# Binding a thioredoxin domain with two helices of a minibinder

A phenylalanine on a helix of the target, a thioredoxin domain protein from Thermoproteaceae, is the landmark of this site. Beside it lie aliphatic side chains from two helices and a strand carrying a glutamate and a proline. The binder has 87 residues. Every structure and outcome here is computed, with no affinity measurement behind it.

Target sequence: MKYPVGYVLNSVEELGEAVKSCRAAFVMFFGRTCPYCRAFDPIFRHVGAKYADLANFVKAEVERFAFTASALGVMGTPTTFAFVDGEPAEALPGFAIAPVFEQFVQRNLRSARCG

Starting binder: MDARLRHIIRKIFEYMGESDPEGYGEARRLFQELLRGLARGDYERALEVLRRIRREVRSRLDRDRREEVEFFLDFIERRIRRRARRQ

A model of the two together, with the target as the first chain:
Amino acid sequence: MKYPVGYVLNSVEELGEAVKSCRAAFVMFFGRTCPYCRAFDPIFRHVGAKYADLANFVKAEVERFAFTASALGVMGTPTTFAFVDGEPAEALPGFAIAPVFEQFVQRNLRSARCG
Amino acid sequence: MDARLRHIIRKIFEYMGESDPEGYGEARRLFQELLRGLARGDYERALEVLRRIRREVRSRLDRDRREEVEFFLDFIERRIRRRARRQ
Repeated sequence: MKYPVGYVLNSVEELGEAVKSCRAAFVMFFGRTCPYCRAFDPIFRHVGAKYADLANFVKAEVERFAFTASALGVMGTPTTFAFVDGEPAEALPGFAIAPVFEQFVQRNLRSARCG
Repeated sequence: MDARLRHIIRKIFEYMGESDPEGYGEARRLFQELLRGLARGDYERALEVLRRIRREVRSRLDRDRREEVEFFLDFIERRIRRRARRQ
């Protein structure tokens, strides 16, 4: 299932669908009281919109996805995690300006497609 | 076995022990058998052990915890099956 850019995941089922419906998916882990997450959100959405046809760009509240974050080695928020072919591939810890985030997206989109 | 796969396996094991301390010994045995099967390239055995782990997950964890863990068990299974096809 294709999700709108910036969609906040409500369940592990949706996480599974997001990482399977495209070859690449980008999951931003965020906290409810996280100023850097609020600052990064417009960048995540802006870059995500440019590549929305090639990948899912979704968000996961770290308090709700605590085990998932731990299993992925997420140490803080924001952290964007790239999944490629339904498998965890790369983490981008922390706030990133748009060029840095776009580079992270591009290197994980190699051979990526939705469908 | 790459470091991410090993880390995920370890986290599942730790999570099972935290959620059901009385089952810790059996969980430890199952995860040791999984790691041993993977190290030997005995993917048939690894998949058998993974099925037992999945049953323990389903019987011992509540719905939300179970779903999170099963997401990663599915990843582990796919990785094992991919490696089995390369042999």

Binder helix 4 lays Phe71, Phe72 and Phe75 across the site, while helix 1 reaches from the target's Pro88 to that landmark, Phe67. Each design makes swaps in the best binder so far, called the reference, and is compared with it.

## Around target Phe67 and the neighbouring surface

The first design is Glu68Gln. The binder's glutamate touches target Val12 and Phe67 and hydrogen bonds to target Thr68, backbone included. The prediction puts the design about level with the reference. Glutamine keeps those contacts and adds a hydrogen bond to the target's Phe67 backbone, while binder Arg4 loses target Phe81. The extra bond brings no clear net gain, and the swap is not kept.

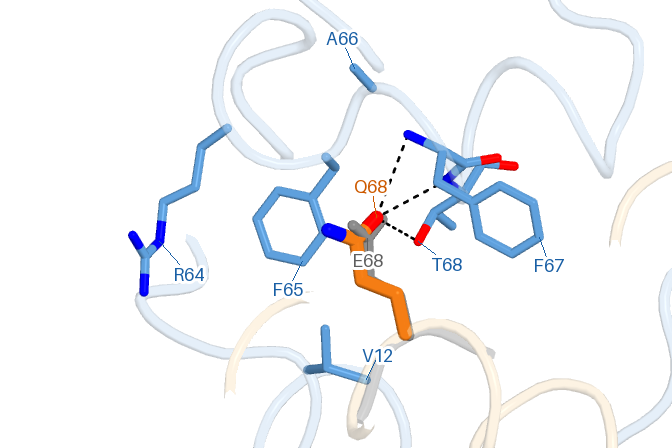
Glu68Gln beside target Val12, Phe67 and Thr68, with the old side chain gray, the new one orange and target residues blue. Each close-up shows one of several predicted models, with close polar atoms joined by dashes; a bond that most other predictions lack is treated as absent in the text.

Phe75Leu replaces a ring resting against target Glu87 and Pro88. This design comes out roughly even, leaving the reference unchanged. Leucine reaches the same residues, and binder Lys11 gains a hydrogen bond to target Ser70. Position 75 apparently does not need an aromatic ring.

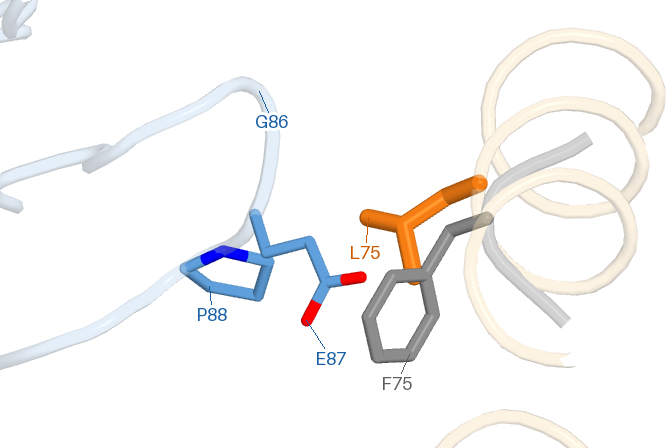
Phe75Leu next to target Gly86, Glu87 and Pro88.

Tyr15Leu changes a helix 1 residue that leans on target Phe67. It comes out ahead in the prediction and becomes the reference. Leucine still touches that ring, binder Lys11 and Ile12 now join it, and Lys11 hydrogen bonds to target Ser70. The smaller side chain may let helix 1 settle closer.

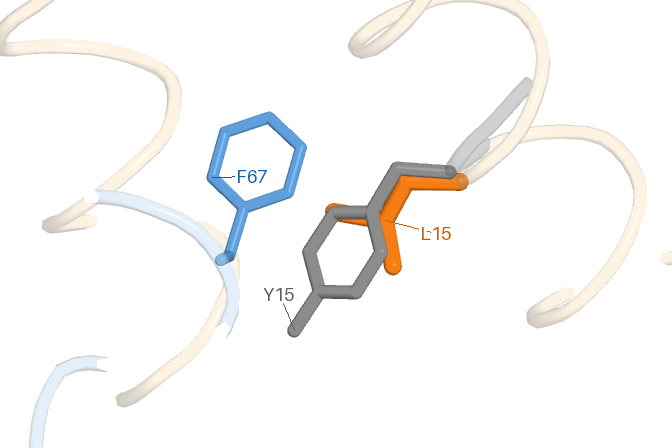
Tyr15Leu beside target Phe67.

His7Gln/Phe71Glu alters both helices. The histidine touches target Ala71 and bonds to the target's Ser70 backbone, while the phenylalanine sits among target Val12, Leu15, Gly16, Val19 and Phe83. The pair falls far behind, and the binder cannot be reliably placed on the target. Burying a carboxylate in that nonpolar pocket is the likeliest cause, since it would shed water without gaining a partner, though neither swap is tested alone.

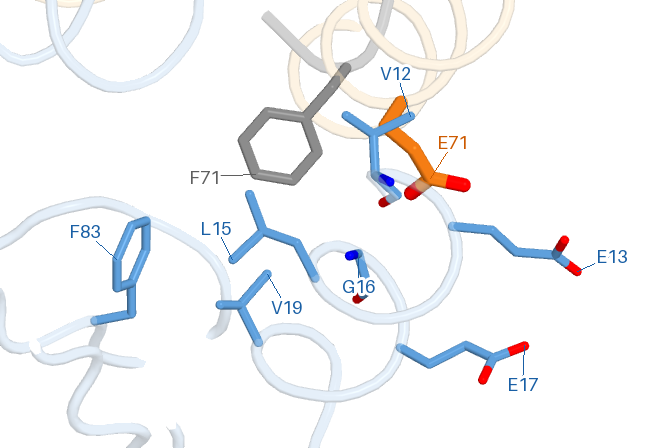
Phe71Glu among target Val12, Leu15, Gly16, Val19 and Phe83.

Leu15Arg revisits the binder leucine lying against target Phe67. The predicted result is about the same, so leucine stays. Arginine also reaches the ring, plausibly through its aliphatic stem, although binder Ile12 loses that contact and binder Glu68 loses target Val12 and its bond to the target's Thr68 backbone. Position 15 seems able to accommodate a charge.

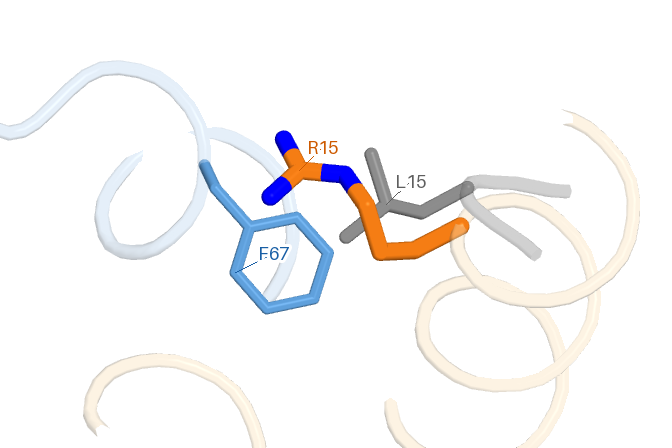
Leu15Arg beside target Phe67.

## The target's strands and the helix bearing Thr68

In Arg4Tyr/Glu68Val/Phe72Trp, the original arginine touches target Phe81 and Pro88 and bonds to the target's Ala89 backbone. The glutamate bonds to target Thr68, and the phenylalanine covers target Phe67, Thr68, Ala71 and Leu72. The design lands far behind the reference. Tyrosine and valine keep the nonpolar contacts but lose the hydrogen bonds, and tryptophan misses target Ala71. Binder Val69 also leaves target Phe67, and binder Phe71 loses target Val19 and Phe83. Lost polar anchors and an oversized ring could both unseat helix 4.

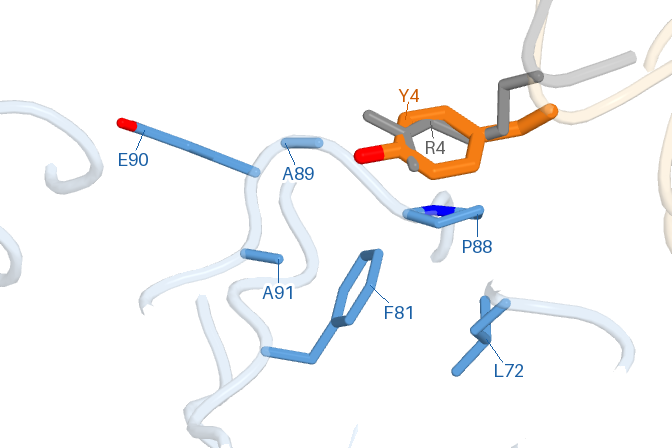
Arg4Tyr near target Phe81, Pro88 and Ala89.

Ile12Leu/Glu68Arg/Val69Glu replaces residues that all touch target Phe67, including the glutamate bonded to target Thr68. The prediction ranks it far behind and gives no trustworthy binding arrangement. A new charge beside the ring and a long arginine at the hydrogen bonding site are plausible problems, but their effects cannot be separated.

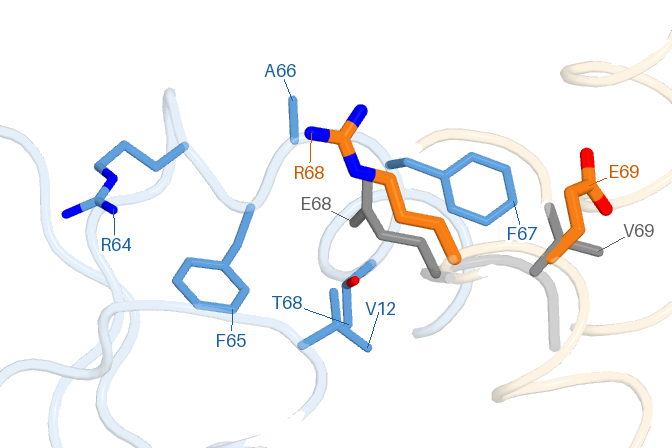
Glu68Arg/Val69Glu near target Val12, Phe67 and Thr68.

Gly37Ser/Glu68Gln pairs a helix 2 position that has no lasting target contact with the glutamate at target Val12, Phe67 and Thr68. This design comes out ahead, and both swaps are carried forward. Serine stays off the interface, while glutamine adds contact with target Phe65 and a bond to the target's Phe67 backbone. An amide can donate hydrogen bonds as well as accept them, which suits exposed backbone. Still, Glu68Gln alone was neutral earlier, so the gain may depend on Ser37 or on the binder's Leu15 background.

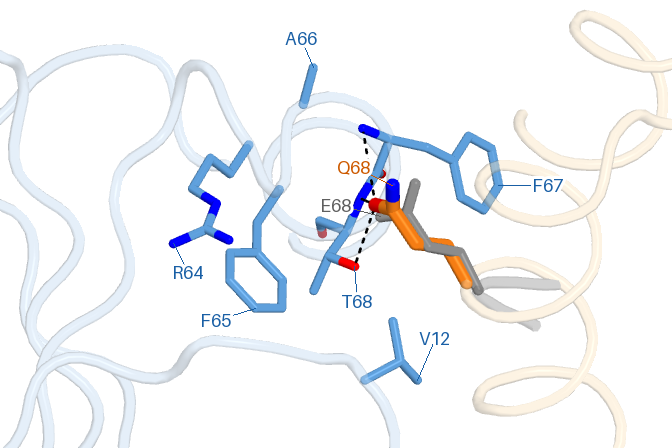
Glu68Gln with target Val12, Phe65, Phe67 and Thr68.

Arg4Trp/Val69Trp/Phe75Val changes the arginine bonded to target Ala89, the valine on target Phe67 and the ring over target Glu87 and Pro88. It trails the reference by a wide margin. Binder Trp4 touches target Glu87 and Pro88 without the backbone bond, Trp69 finds no stable contact, and Val75 only grazes the surface. Binder His7 loses its contacts, Lys11 leaves target Phe67, and binder Glu67 ends up near the like charge of target Glu13. Such scattered changes suggest that the whole binder shifts.

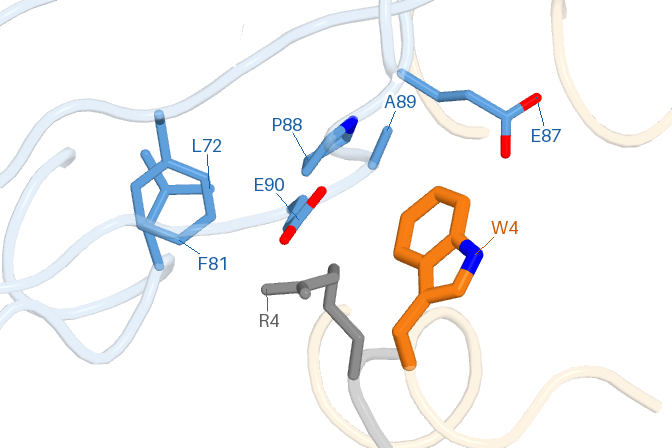
Arg4Trp near target Phe81, Glu87, Pro88 and Ala89.

## Helix 4 and the scaffold behind it

Phe72Leu/Phe75Ser exchanges the ring spanning target Phe67, Thr68, Ala71 and Leu72 and the ring at target Glu87 and Pro88. The result is far behind in the prediction. Leucine retains only target Phe67 and Thr68, and serine trades its predecessor's contacts for a bond to the target's Gly86 backbone. Binder Phe71, Arg78 and Arg79 gain contacts, but these probably cannot replace the lost nonpolar surface.

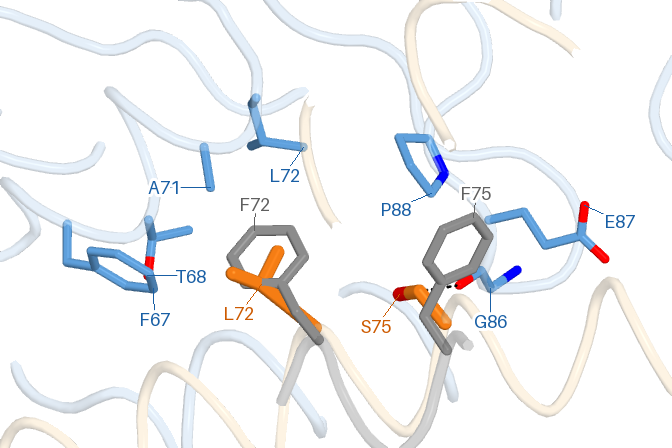
Phe72Leu/Phe75Ser with target Phe67, Thr68, Ala71, Leu72 and Gly86 through Pro88.

Glu56Ile changes a helix 3 residue with no persistent target contact. The design finishes about level and is not adopted. Isoleucine does not engage the target either, consistent with a position away from the interface.

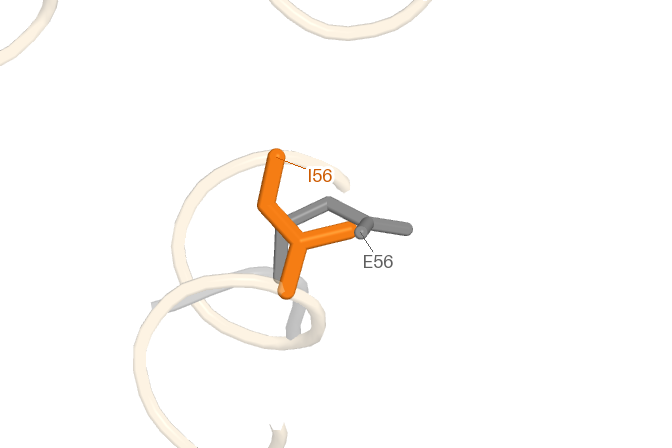
Glu56Ile, with no target residue near enough to draw.

Arg4Phe/Gln68Trp/Phe75Pro replaces the side chains bonded to target Ala89, Phe67 and Thr68, along with the ring on target Glu87 and Pro88. It comes out far behind, with no dependable model of the complex. The aromatics are unlikely to reproduce those hydrogen bonds, and proline, which lacks a backbone NH, probably disrupts helix 4.

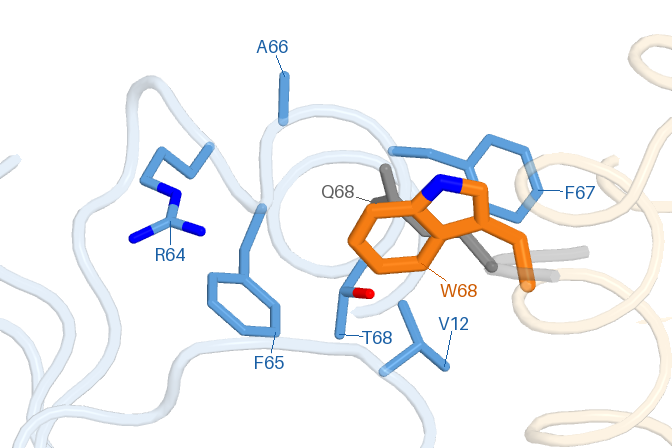
Gln68Trp near target Val12, Phe65, Phe67 and Thr68.

Phe72Met/Arg78Tyr changes the ring on the target's Phe67 helix and an arginine bonded to the target's Gly86 backbone. The prediction places it behind the reference. Methionine holds target Ala71 and Leu72 but loses target Phe67 and Thr68, while tyrosine touches target Glu87 without the backbone bond. Binder Phe71 exchanges target Phe83 for target Thr68. A flexible chain seems to cover only part of the ring's footprint, though the missing bond may matter too.

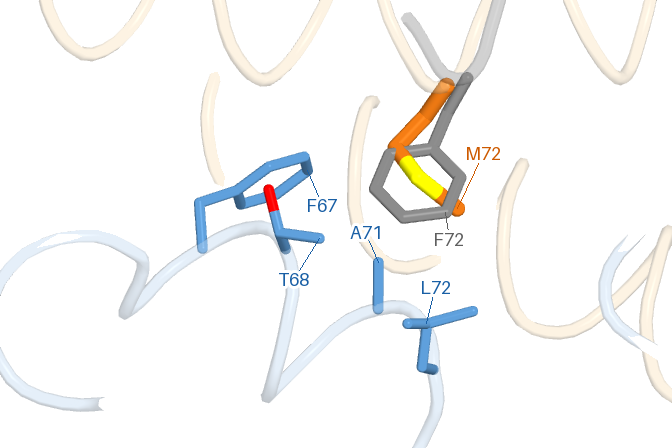
Phe72Met against target Phe67, Thr68, Ala71 and Leu72.

Val69Ala/Phe72Leu alters binder neighbours that share target Phe67, with the phenylalanine also reaching target Thr68, Ala71 and Leu72. This pair drops far behind. Alanine scarcely reaches the target's ring, leucine keeps only target Phe67 and Ala71, and binder Phe71 picks up target Thr68. Incomplete coverage at position 72 is again a suspect, although this design alone cannot apportion the loss.

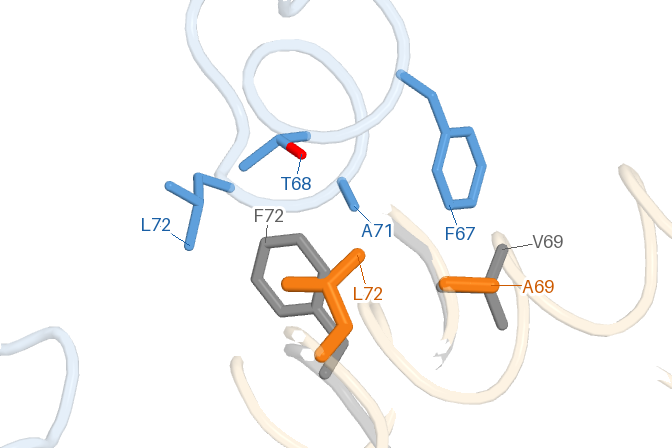
Val69Ala/Phe72Leu against target Phe67, Thr68, Ala71 and Leu72.

## Helices 1 and 4, from target Ser70 to Pro88

In His7Arg/Lys11Arg/Arg82Ile, the histidine and lysine both bond to target Ser70 and touch target Ala71, and the outgoing arginine forms a salt bridge with target Glu87. The design is predicted to be far behind. Binder Arg7 touches only target Gly73, Arg11 preserves the lysine's contacts, and Ile82 makes no lasting contact. Losing the salt bridge may contribute, as may placing two bulky cations one helical turn apart.

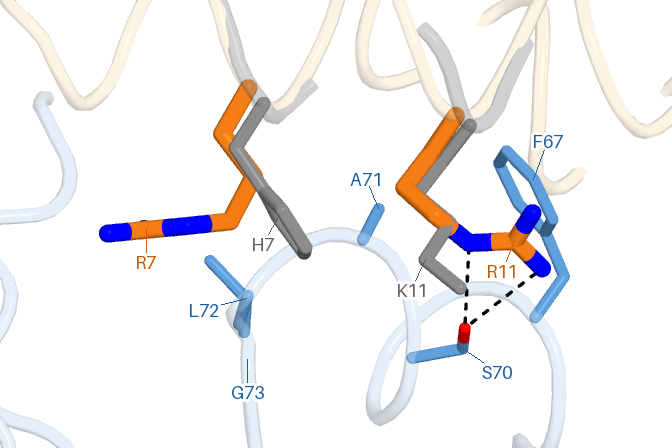
His7Arg/Lys11Arg near target Phe67, Ser70, Ala71 and Gly73.

His7Phe/Arg65Asp/Phe75Ile changes the histidine at target Ser70 and Ala71, an arginine off the interface, and the ring on target Glu87 and Pro88. It comes out ahead, and all three swaps enter the reference. Binder Phe7 gives up the backbone bond but lies against target Ala71 and Gly73, Ile75 keeps the old ring's partners, and Asp65 stays clear of the target. Small target residues plausibly offer a flat bed for a phenyl ring, but no single swap can be credited.

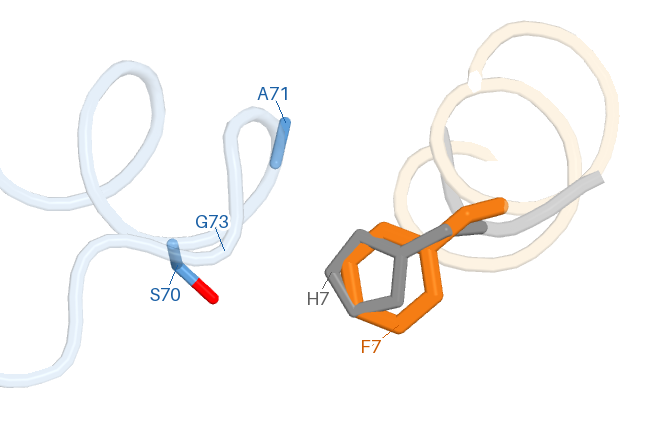
His7Phe beside target Ser70, Ala71 and Gly73.

Leu5Met/Val69Ala combines a leucine outside the interface with the valine on target Phe67. The prediction hardly moves, and neither swap is kept. Methionine remains out of contact, and alanine only brushes the ring. That tolerance points to Phe72Leu as the main cost in Val69Ala/Phe72Leu, although the backgrounds differ.

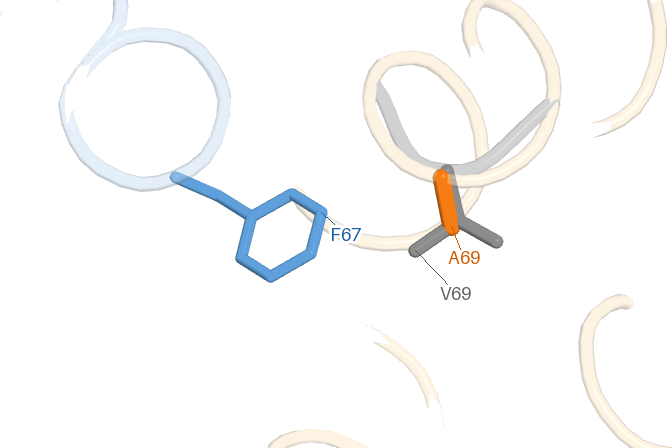
Val69Ala beside target Phe67.

Ile8Val/Lys11Arg changes an isoleucine that skims target Ala71 and Pro88, and the lysine lying along target Phe67, Ser70 and Ala71. This design comes out behind. Valine only skims target Ala71, while arginine keeps that partner and the bond to target Ser70 but loses target Phe67. Helix 1 may fit more loosely. Arginine retained the ring contact in an earlier design, however, so the loss may depend on the combination.

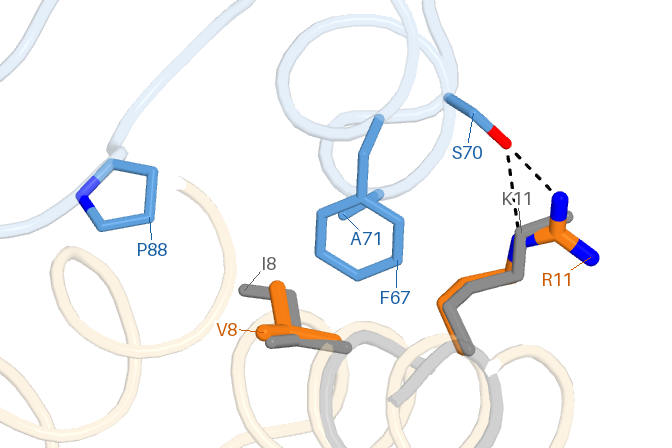
Ile8Val/Lys11Arg near target Phe67, Ser70, Ala71 and Pro88.

Ile12Val/Ile75Pro/Arg79Lys affects, respectively, a contact with target Phe67, contacts with target Glu87 and Pro88, and a salt bridge to that same glutamate. It ends up far behind in the prediction, and its position on the target is unresolved. Proline within helix 4 is again the likeliest cause, though it is never tested alone.

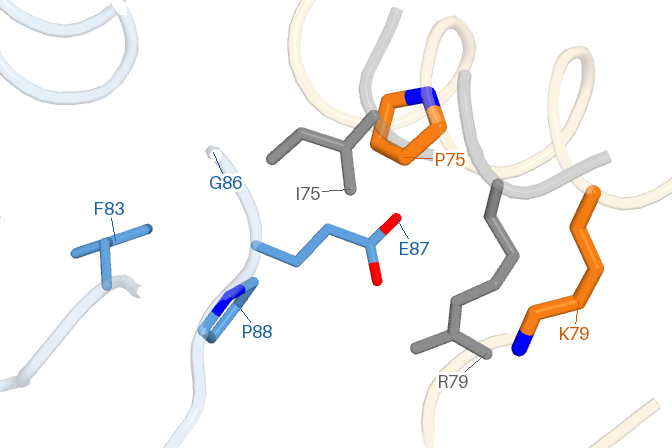
Ile75Pro/Arg79Lys near target Phe83, Gly86, Glu87 and Pro88.

## The whole interface

The best design is the reference established by His7Phe/Arg65Asp/Phe75Ile, which also carries Tyr15Leu and Gly37Ser/Glu68Gln. It comes out far ahead of the starting binder in the prediction, with a confidently modelled interface.

Final binder: MDARLRFIIRKIFELMGESDPEGYGEARRLFQELLRSLARGDYERALEVLRRIRREVRSRLDRDDREQVEFFLDIIERRIRRRARRQ

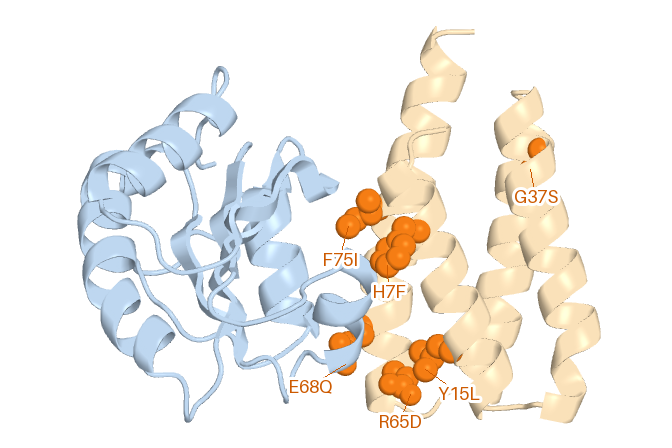
The final complex, with the target pale blue, the binder pale orange and side chains that differ from the start as orange spheres.

The predictions favor a core of two binder phenylalanines: Phe71 in the pocket formed by target Val12, Leu15, Gly16, Val19 and Phe83, and Phe72 across target Phe67, Thr68, Ala71 and Leu72. Around the target's Phe67 they favor an aliphatic collar of binder Lys11, Ile12, Leu15 and Val69, with some latitude at positions 15 and 69. The best design also puts a phenyl ring at position 7 and isoleucine at 75, where leucine or phenylalanine can serve.

Polar side chains frame that core in the favored model. Binder Gln68 bonds to target Phe67 and Thr68, binder Arg4 and Arg78 reach the target backbone at Ala89 and Gly86, and binder Arg79 and Arg82 pair with target Glu87.

The cautions all come from combined swaps, so they are less certain individually. The predictions disfavor designs with a charge at binder position 71, leucine, methionine or tryptophan at 72, proline or a small side chain at 75, or glutamate or tryptophan at 69, as well as those that strip the polar anchors from positions 4, 68, 78 and 82.